# Designing a minibinder against PhoU

The target is the phosphate-specific transport system accessory protein PhoU.

Target sequence: MLRSQFEEDLEKLHNQFYAMGQEVLSQINRTVRAFVTHDRDLAKEVIEDDAEVNEYEVKLEKKSFEMIALQQPVSQDLRTVLTVLKAVSDVERMGDHAVAIAQATIRMKGEERIPAVEEEIQKMGREVKSVVEAALDLYLNGSVDDAYRVASMDEQINHYFETIRDLATEEIKKNPEAIVTGRDYFQVISYLERIGDYAKNICEWVVYFETGKIVEL

Starting binder, 71 residues: MNRDFERLLEQVIREMVRRGVDPELFYEVFRFLRDYERRTDDDEEILDVAREALRLLRDDFDDVEDWLRRR

In silico complex, binder last:
Amino acid sequence: MLRSQFEEDLEKLHNQFYAMGQEVLSQINRTVRAFVTHDRDLAKEVIEDDAEVNEYEVKLEKKSFEMIALQQPVSQDLRTVLTVLKAVSDVERMGDHAVAIAQATIRMKGEERIPAVEEEIQKMGREVKSVVEAALDLYLNGSVDDAYRVASMDEQINHYFETIRDLATEEIKKNPEAIVTGRDYFQVISYLERIGDYAKNICEWVVYFETGKIVEL
Amino acid sequence: MNRDFERLLEQVIREMVRRGVDPELFYEVFRFLRDYERRTDDDEEILDVAREALRLLRDDFDDVEDWLRRR
């Protein structure tokens, strides 16, 4: 079937958004692996490769505004483009936090690590990746009911956050010299939790796309 | 998420659509507000800047470019 120019441009926009999401998923996976394996070279690659995420953001934003200016979409069509603009911001924020975790990997050179805590951080990272992947897949499908279900996956991330915080706190009580390492762990799990928050925001943008309302899930 | 900011940002975007601003100005206003929100911890300050942008777009459009350069 023939498609309008707007429909063709929208398909390209969505394909680029999905590609951006896949790049960020790769960055999340790589930054956690670098952290738990103490791989500073991989961490440096994560930091350098963030430029690709930023390039996607710029391209998607500029394409969105070009579509608005040239094709003057109204009603649902405009909301579709606005939804991309909002979601792109959250995906870029995920990339920023992946970079922050990589920077922590480099900063912690020479710090004594706590393997039990890092094992739990790896599990948290896998859950964060799973939630982000689900949110990106949801974006393509547009279901409100699925948005509530995927947003609830944030509860498991919050559980890992609390578990790791408590475990690191107990290790500091046993050995107060571990306070510097524990502080870095608190930062890393905070960055992971924020990535989960951004995935939850994507779920909220799917509800916005369907209803026109910005809700809290 | 600062939901009040997101509602104001949408109003800013819709006002720029209504005025038919060129894509470069559209992008500059959008990026300015998004970057400001990202680097500022004070929610009320973020909202005040977004409200100012919206007021300028509605009432003092000729001032928008100078306002961007001052910030």

All structures and changes in binding described here are computed predictions, not measurements.

## The charged and aromatic contacts of helices 1 and 2

The first candidate carries Y27N and R38E, both in binder helix 2. It is expected to be a much weaker binder than the starting design, which remains the incumbent, the best design so far. Y27 lies against target E61, K62 and F65, while R38 forms salt bridges with target E57 and E92 and hydrogen bonds to S89. No reliable pose emerges for the candidate. Asparagine covers less surface than tyrosine, and glutamate would face acidic neighbours, although it removes a positive charge near target R93. Either mutation could be responsible.

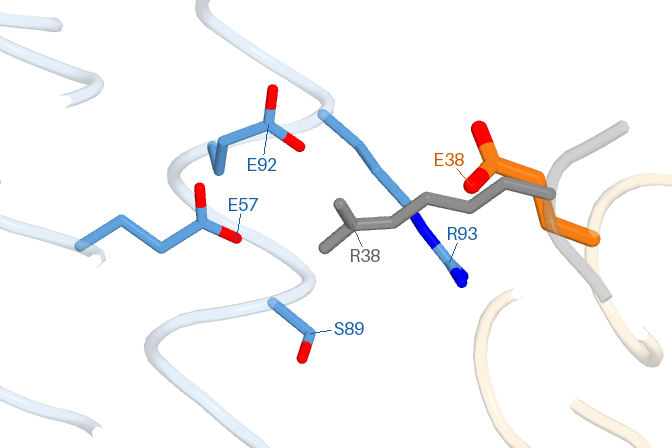
R38E beside target E57, S89, E92 and R93, with the old side chain gray, the new one orange and the target residues blue. Dashes in these pictures mark polar contacts in a single prediction; the discussion ignores those that don't recur across predictions.

With E10V and V17D in helix 1, the modelled interface deteriorates sharply. In the incumbent, E10 rests against target L82 and Y208 and hydrogen bonds to the tyrosine, while V17 touches target I68. Valine cannot make that side-chain hydrogen bond, and aspartate brings a charge to a nonpolar contact. Both are plausible costs, but the candidate's placement is too uncertain to show what happens.

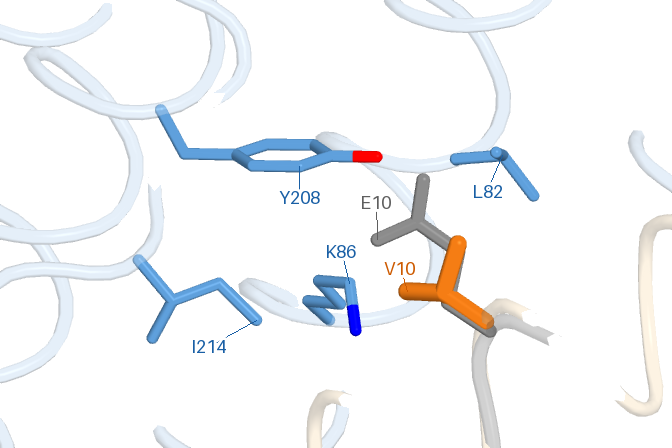
E10V laid onto the incumbent's pose, with target L82, K86, Y208 and I214.

R3V, at the start of helix 1, leaves predicted binding about the same. The arginine forms salt bridges with target E204 and E216, touches I214 and hydrogen bonds to the backbone of V215. Valine keeps only a contact with E216, and binder R38 loses its hydrogen bond to target S89. Meanwhile, binder E6 and R7 settle against target I214, which may compensate. Salt bridges open to water also often contribute less than their appearance suggests. The incumbent keeps R3.

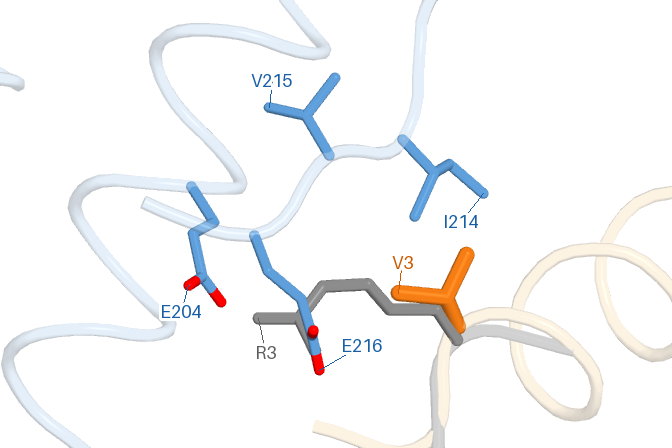
R3V with target E204, I214, V215 and E216.

The candidate combining M1I and R34Q is expected to be a far weaker binder. M1, at the binder's amino terminus, lies against target N201, E204 and W205, and R34 in helix 2 hydrogen bonds to target S89. Branched isoleucine may fit less readily than flexible methionine, and glutamine lacks arginine's reach and charge. There is no dependable pose to inspect, and the pair does not separate these effects.

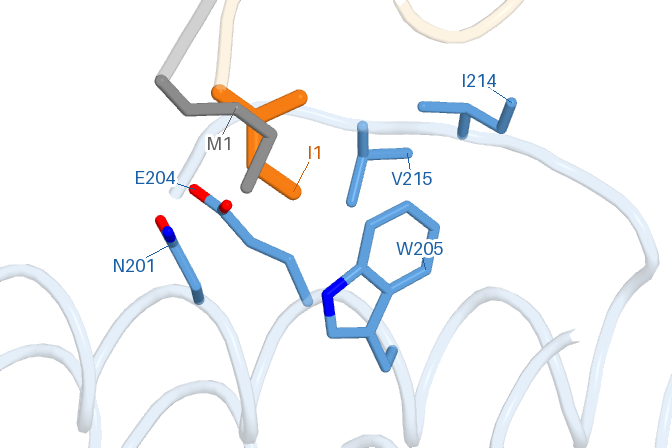
M1I among target N201, E204, W205, I214 and V215.

E10Y alone makes the modelled interface deteriorate severely. The binder can no longer be placed with confidence, so the tyrosine's contacts are unknown. A bulky neutral ring is presumably a poor substitute for the carboxylate that accepts a hydrogen bond from target Y208 and sits near the positive charge of target K86.

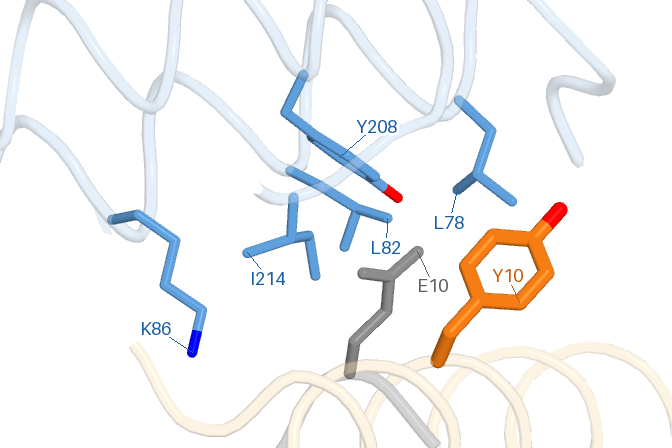
E10Y with target L78, L82, K86, Y208 and I214.

R34L alone is expected to give a much weaker binder, again without a settled pose. Leucine cannot reproduce arginine's hydrogen bond to target S89, and it removes a positive charge near target E61. The site seems to favor a long, basic side chain. This makes R34Q a plausible contributor to the earlier loss, though it does not clear M1I.

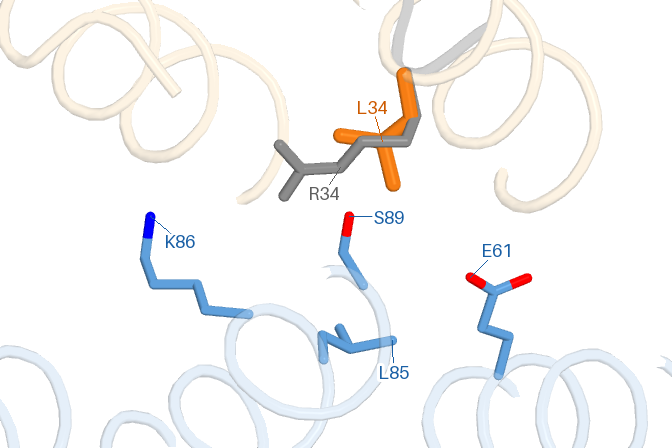
R34L laid onto the incumbent's pose, with target E61, L85, K86 and S89.

When E10A is paired with F30Y, the modelled interface deteriorates greatly. Alanine removes the carboxylate that meets target Y208. Tyrosine adds a hydroxyl to the helix 2 ring that sits among target E61, F65 and L85. The new contacts cannot be read reliably. The E10Y result casts suspicion on E10A, but this candidate alone cannot assign the loss.

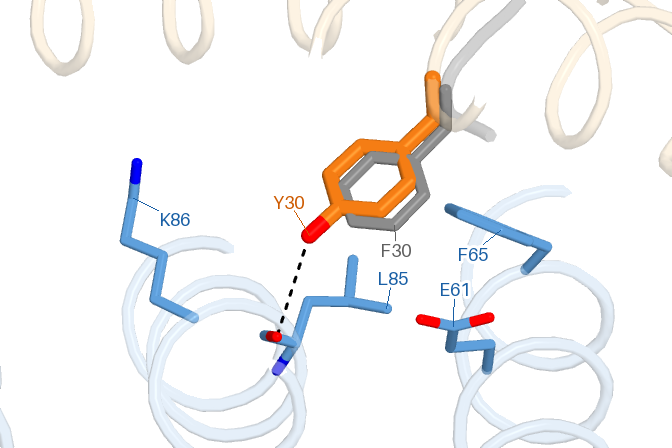
F30Y with target E61, F65, L85 and K86.

## The nonpolar surface around target F65 and L82

R14G, in helix 1, makes little difference to predicted binding. The arginine only grazes target L78 and L82, so there is apparently little to lose when glycine makes no lasting contact. Nearby, binder E10 trades its contact with target L82 for packing and a salt bridge with K86. The starting design is still the incumbent.

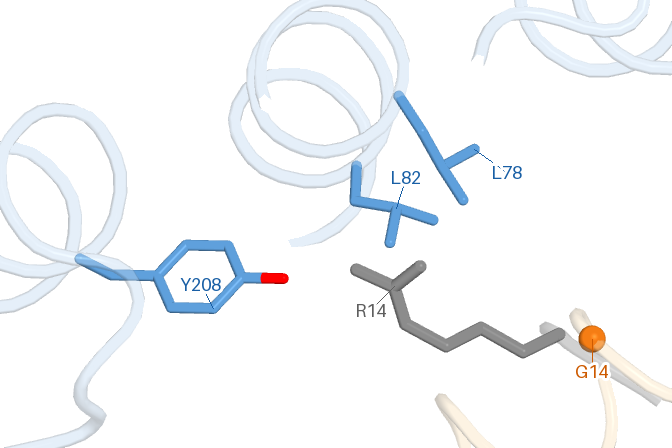
R14G near target L78, L82 and Y208.

With F26M in helix 2, the modelled interface improves greatly. Methionine lies against target F65 and I68, just as phenylalanine does. The gains appear elsewhere: binder I13 and P23 now reach target F65, and binder R7 rests against target I214. One reading is that a slimmer, flexible side chain preserves the hydrophobic contact while letting both helices seat more closely. This candidate becomes the incumbent, and F26M is carried forward.

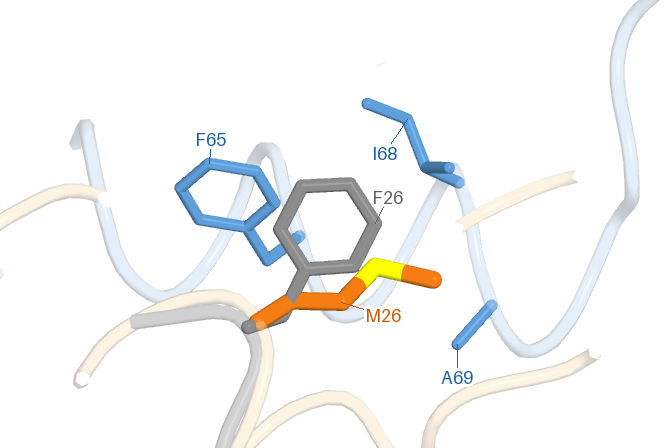
F26M with target F65, I68 and A69.

Adding V17Q and P23A yields a candidate that is expected to be a stronger binder. In helix 1, glutamine keeps valine's contact with target I68 and adds a hydrogen bond to the backbone of P73, in a target loop. Early in helix 2, alanine retains proline's contacts with target F65 and E66 but gives up A69. The new hydrogen bond is an attractive explanation, yet neither mutation is tested alone. Binder R3 also loses its hydrogen bond to target V215. Both mutations join F26M in the new incumbent.

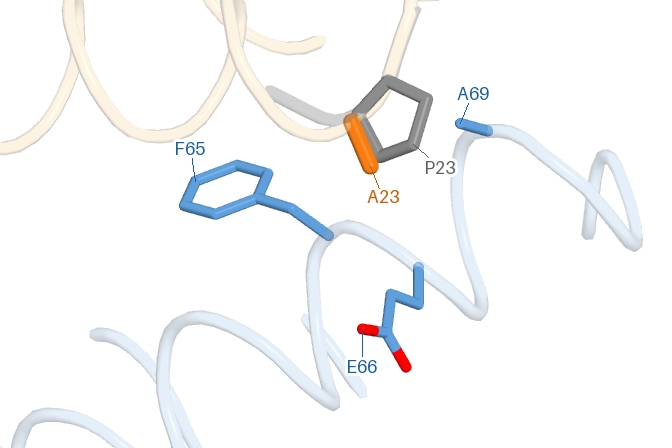
P23A with target F65, E66 and A69.

E10D leaves the modelled interface about as favorable as the incumbent's, and it is not adopted. The shorter aspartate loses contact with target L82, but keeps the hydrogen bond to Y208 and forms a salt bridge with K86. Every candidate with a neutral residue at binder position 10 fares badly, which suggests that the acidic group matters more than the exact length of the side chain.

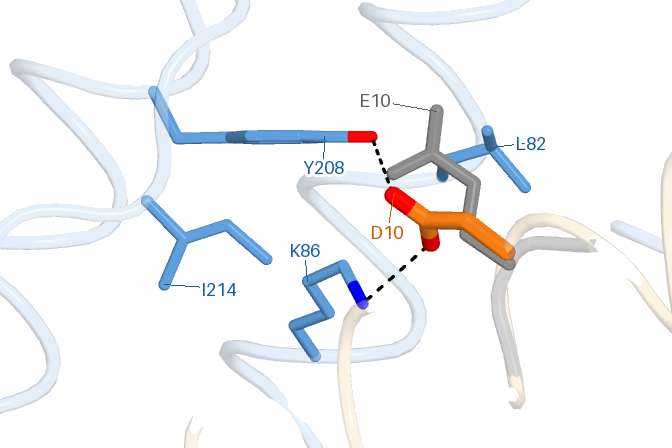
E10D with target L82, K86, Y208 and I214.

## Helix 3 and the edges of the interface

The L56T candidate is expected to bind about as well as the incumbent. Neither leucine nor threonine at this helix 3 position makes a persistent contact with the target, which probably explains the indifference. Binder R3 regains its hydrogen bond to the backbone of target V215, without evident benefit. L56 stays.

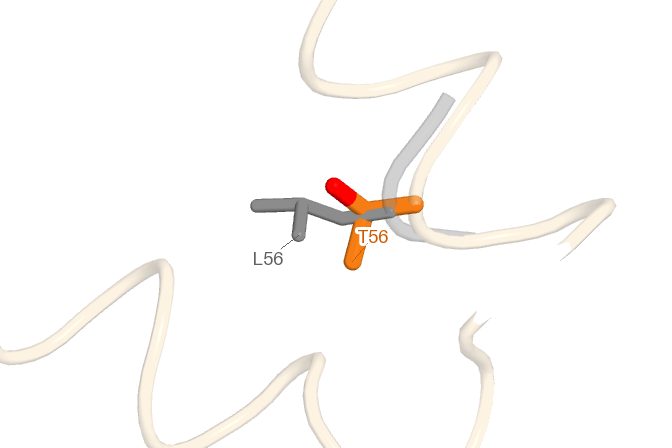
L56T, with no target residue close enough to be drawn.

Y27W, in helix 2, brings no appreciable change in predicted binding. Tryptophan covers the same target residues as tyrosine, E61, K62 and F65, and adds a hydrogen bond to E61. Further along the helix, binder E37 loses its salt bridge with target R93. Either aromatic ring appears to serve, and the incumbent retains tyrosine.

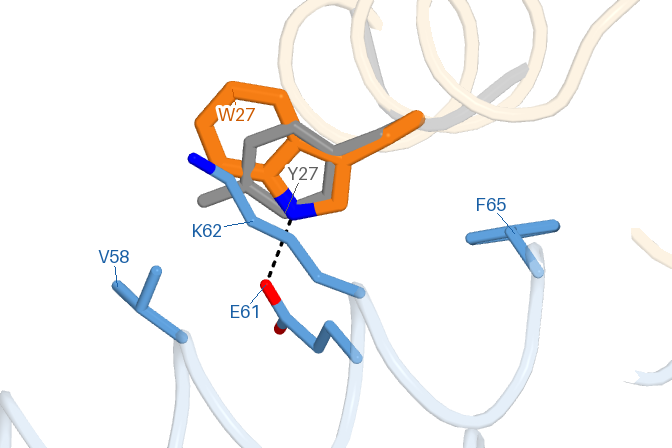
Y27W with target V58, E61, K62 and F65.

With R38H, the modelled interface holds roughly level, so the mutation is not kept. In this incumbent, R38 pairs with target E92 but also lies against the like-charged target R93. Histidine loses the salt bridge and only brushes R93, so an attraction and a repulsion may disappear together. Hydrogen bonds also return between binder R3 and target V215, and between binder R34 and target S89. Since the incumbent manages without the S89 bond, that bond alone is unlikely to explain the sensitivity of R34.

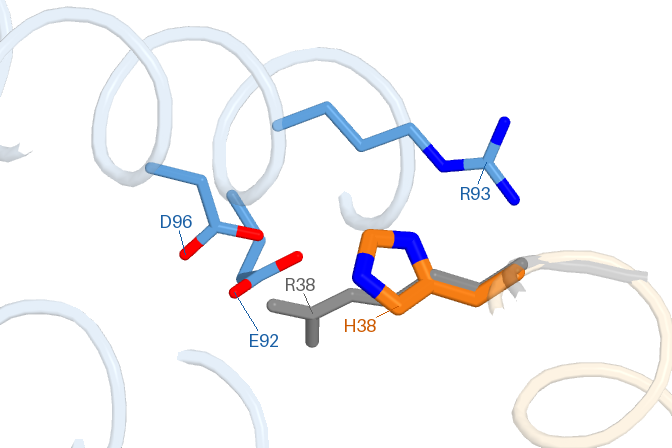
R38H with target E92, R93 and D96.

R3V and R14I together give a candidate expected to be neither a stronger nor a weaker binder. Valine stays against target I214 and E216 but forfeits the salt bridges with E204 and E216. Isoleucine scarcely reaches target L78, which R14 now contacts in the incumbent. Elsewhere, binder R34 regains its bond to target S89, while binder R7 loses its packing against target I214 and binder E37 its pairing with target R93. Neither mutation is carried forward.

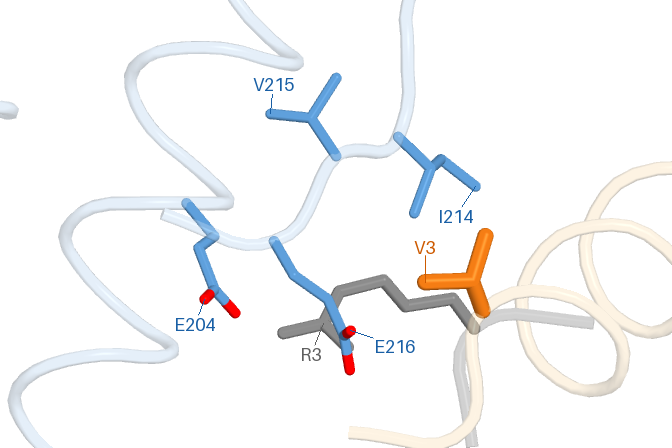
R3V, from the candidate that also carries R14I, with target E204, I214, V215 and E216.

R3V by itself, now on the current incumbent, leaves predicted binding essentially unchanged. Valine again touches target I214 and E216 without the salt bridges. The changes at binder R7 and R34 recur, but binder E37 keeps its partner. Similar results on two backgrounds suggest that the charge at binder position 3 is dispensable. The incumbent stands.

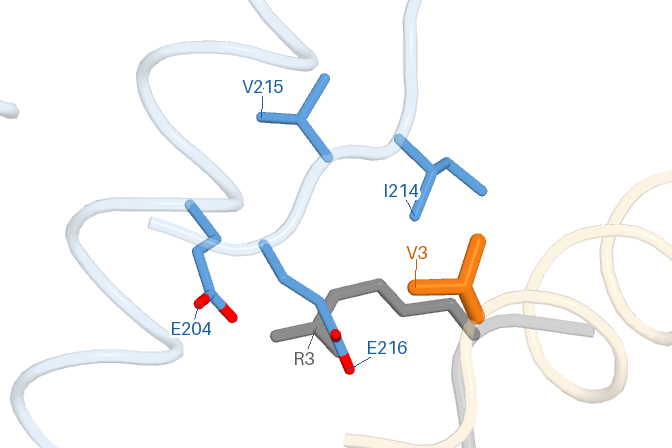
R3V as a single mutation, with target E204, I214, V215 and E216.

## The region around target L85 and K86

The candidate with E6H and F30M is expected to be a much weaker binder. In helix 1, E6 makes a salt bridge and a backbone hydrogen bond with target K86 and lies against W205. Histidine still touches and hydrogen bonds to K86, but loses the salt bridge and the W205 contact. In helix 2, methionine keeps target F65 but leaves E61 and L85 for I68.

The whole binder shifts. Its I13 gains target I68 and L78, and its A23 gains A69, while its M1 leaves target N201 and its R7 lets go of I214. The lost charge pair, the lost ring or both may underlie the result. Both mutations are discarded.

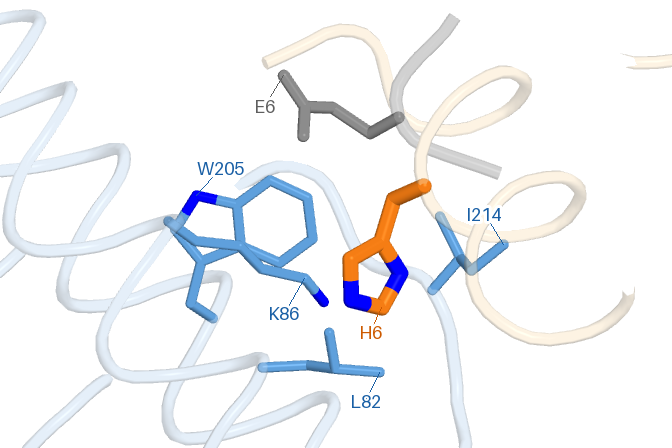
E6H with target L82, K86, W205 and I214.

With F30Y alone, the modelled interface neither improves nor deteriorates appreciably. Tyrosine preserves the ring's contacts with target E61, F65 and L85 and adds a hydrogen bond to the L85 backbone, while binder E37 loses its salt bridge with target R93. This tolerance points toward E10A as the cause of the earlier loss with E10A and F30Y, although the background differs. The incumbent keeps F30.

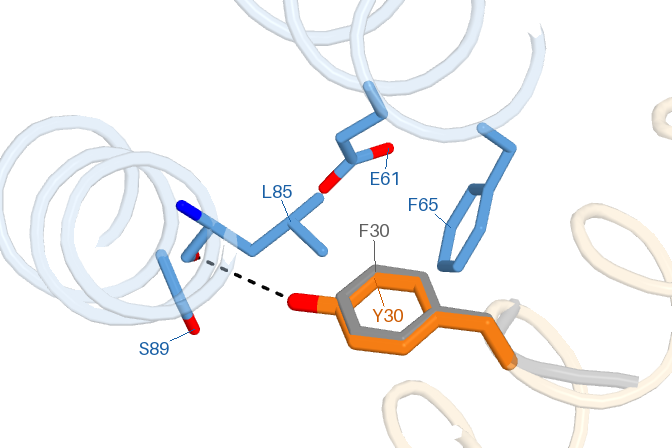
F30Y with target E61, F65, L85 and S89.

## The interface as a whole

The best design carries F26M, V17Q and P23A, and is expected to be a much stronger binder than the starting design.

Final sequence: MNRDFERLLEQVIREMQRRGVDAELMYEVFRFLRDYERRTDDDEEILDVAREALRLLRDDFDDVEDWLRRR

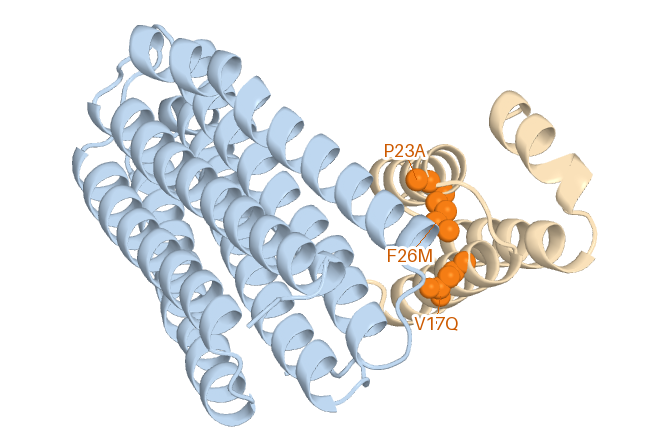
The final complex, with the target pale blue, the binder pale orange and the side chains changed by V17Q, P23A and F26M as orange spheres.

The predictions favor a binder that covers target F65, I68, L82 and L85 with nonpolar side chains from positions 13, 26, 27 and 30. Methionine in place of phenylalanine at binder position 26 is the clearest gain. Aromatic rings suit its neighbours: tyrosine or tryptophan at 27, and phenylalanine or tyrosine at 30. Glutamine at 17 and alanine at 23 are favored as a pair.

Around this patch, the predictions favor an acidic residue at binder position 10, near target Y208 and K86, and arginine at 34, near target S89. Glutamate at binder position 6 is worth retaining, on less direct evidence. Binder positions 3, 14 and 56 tolerate the replacements tried, and 38 accepts histidine.

The clearest mutations to avoid are E10Y and R34L. The combinations Y27N with R38E, E10V with V17D, M1I with R34Q, E10A with F30Y, and E6H with F30M are also predicted to weaken binding greatly, though the share of each mutation remains uncertain.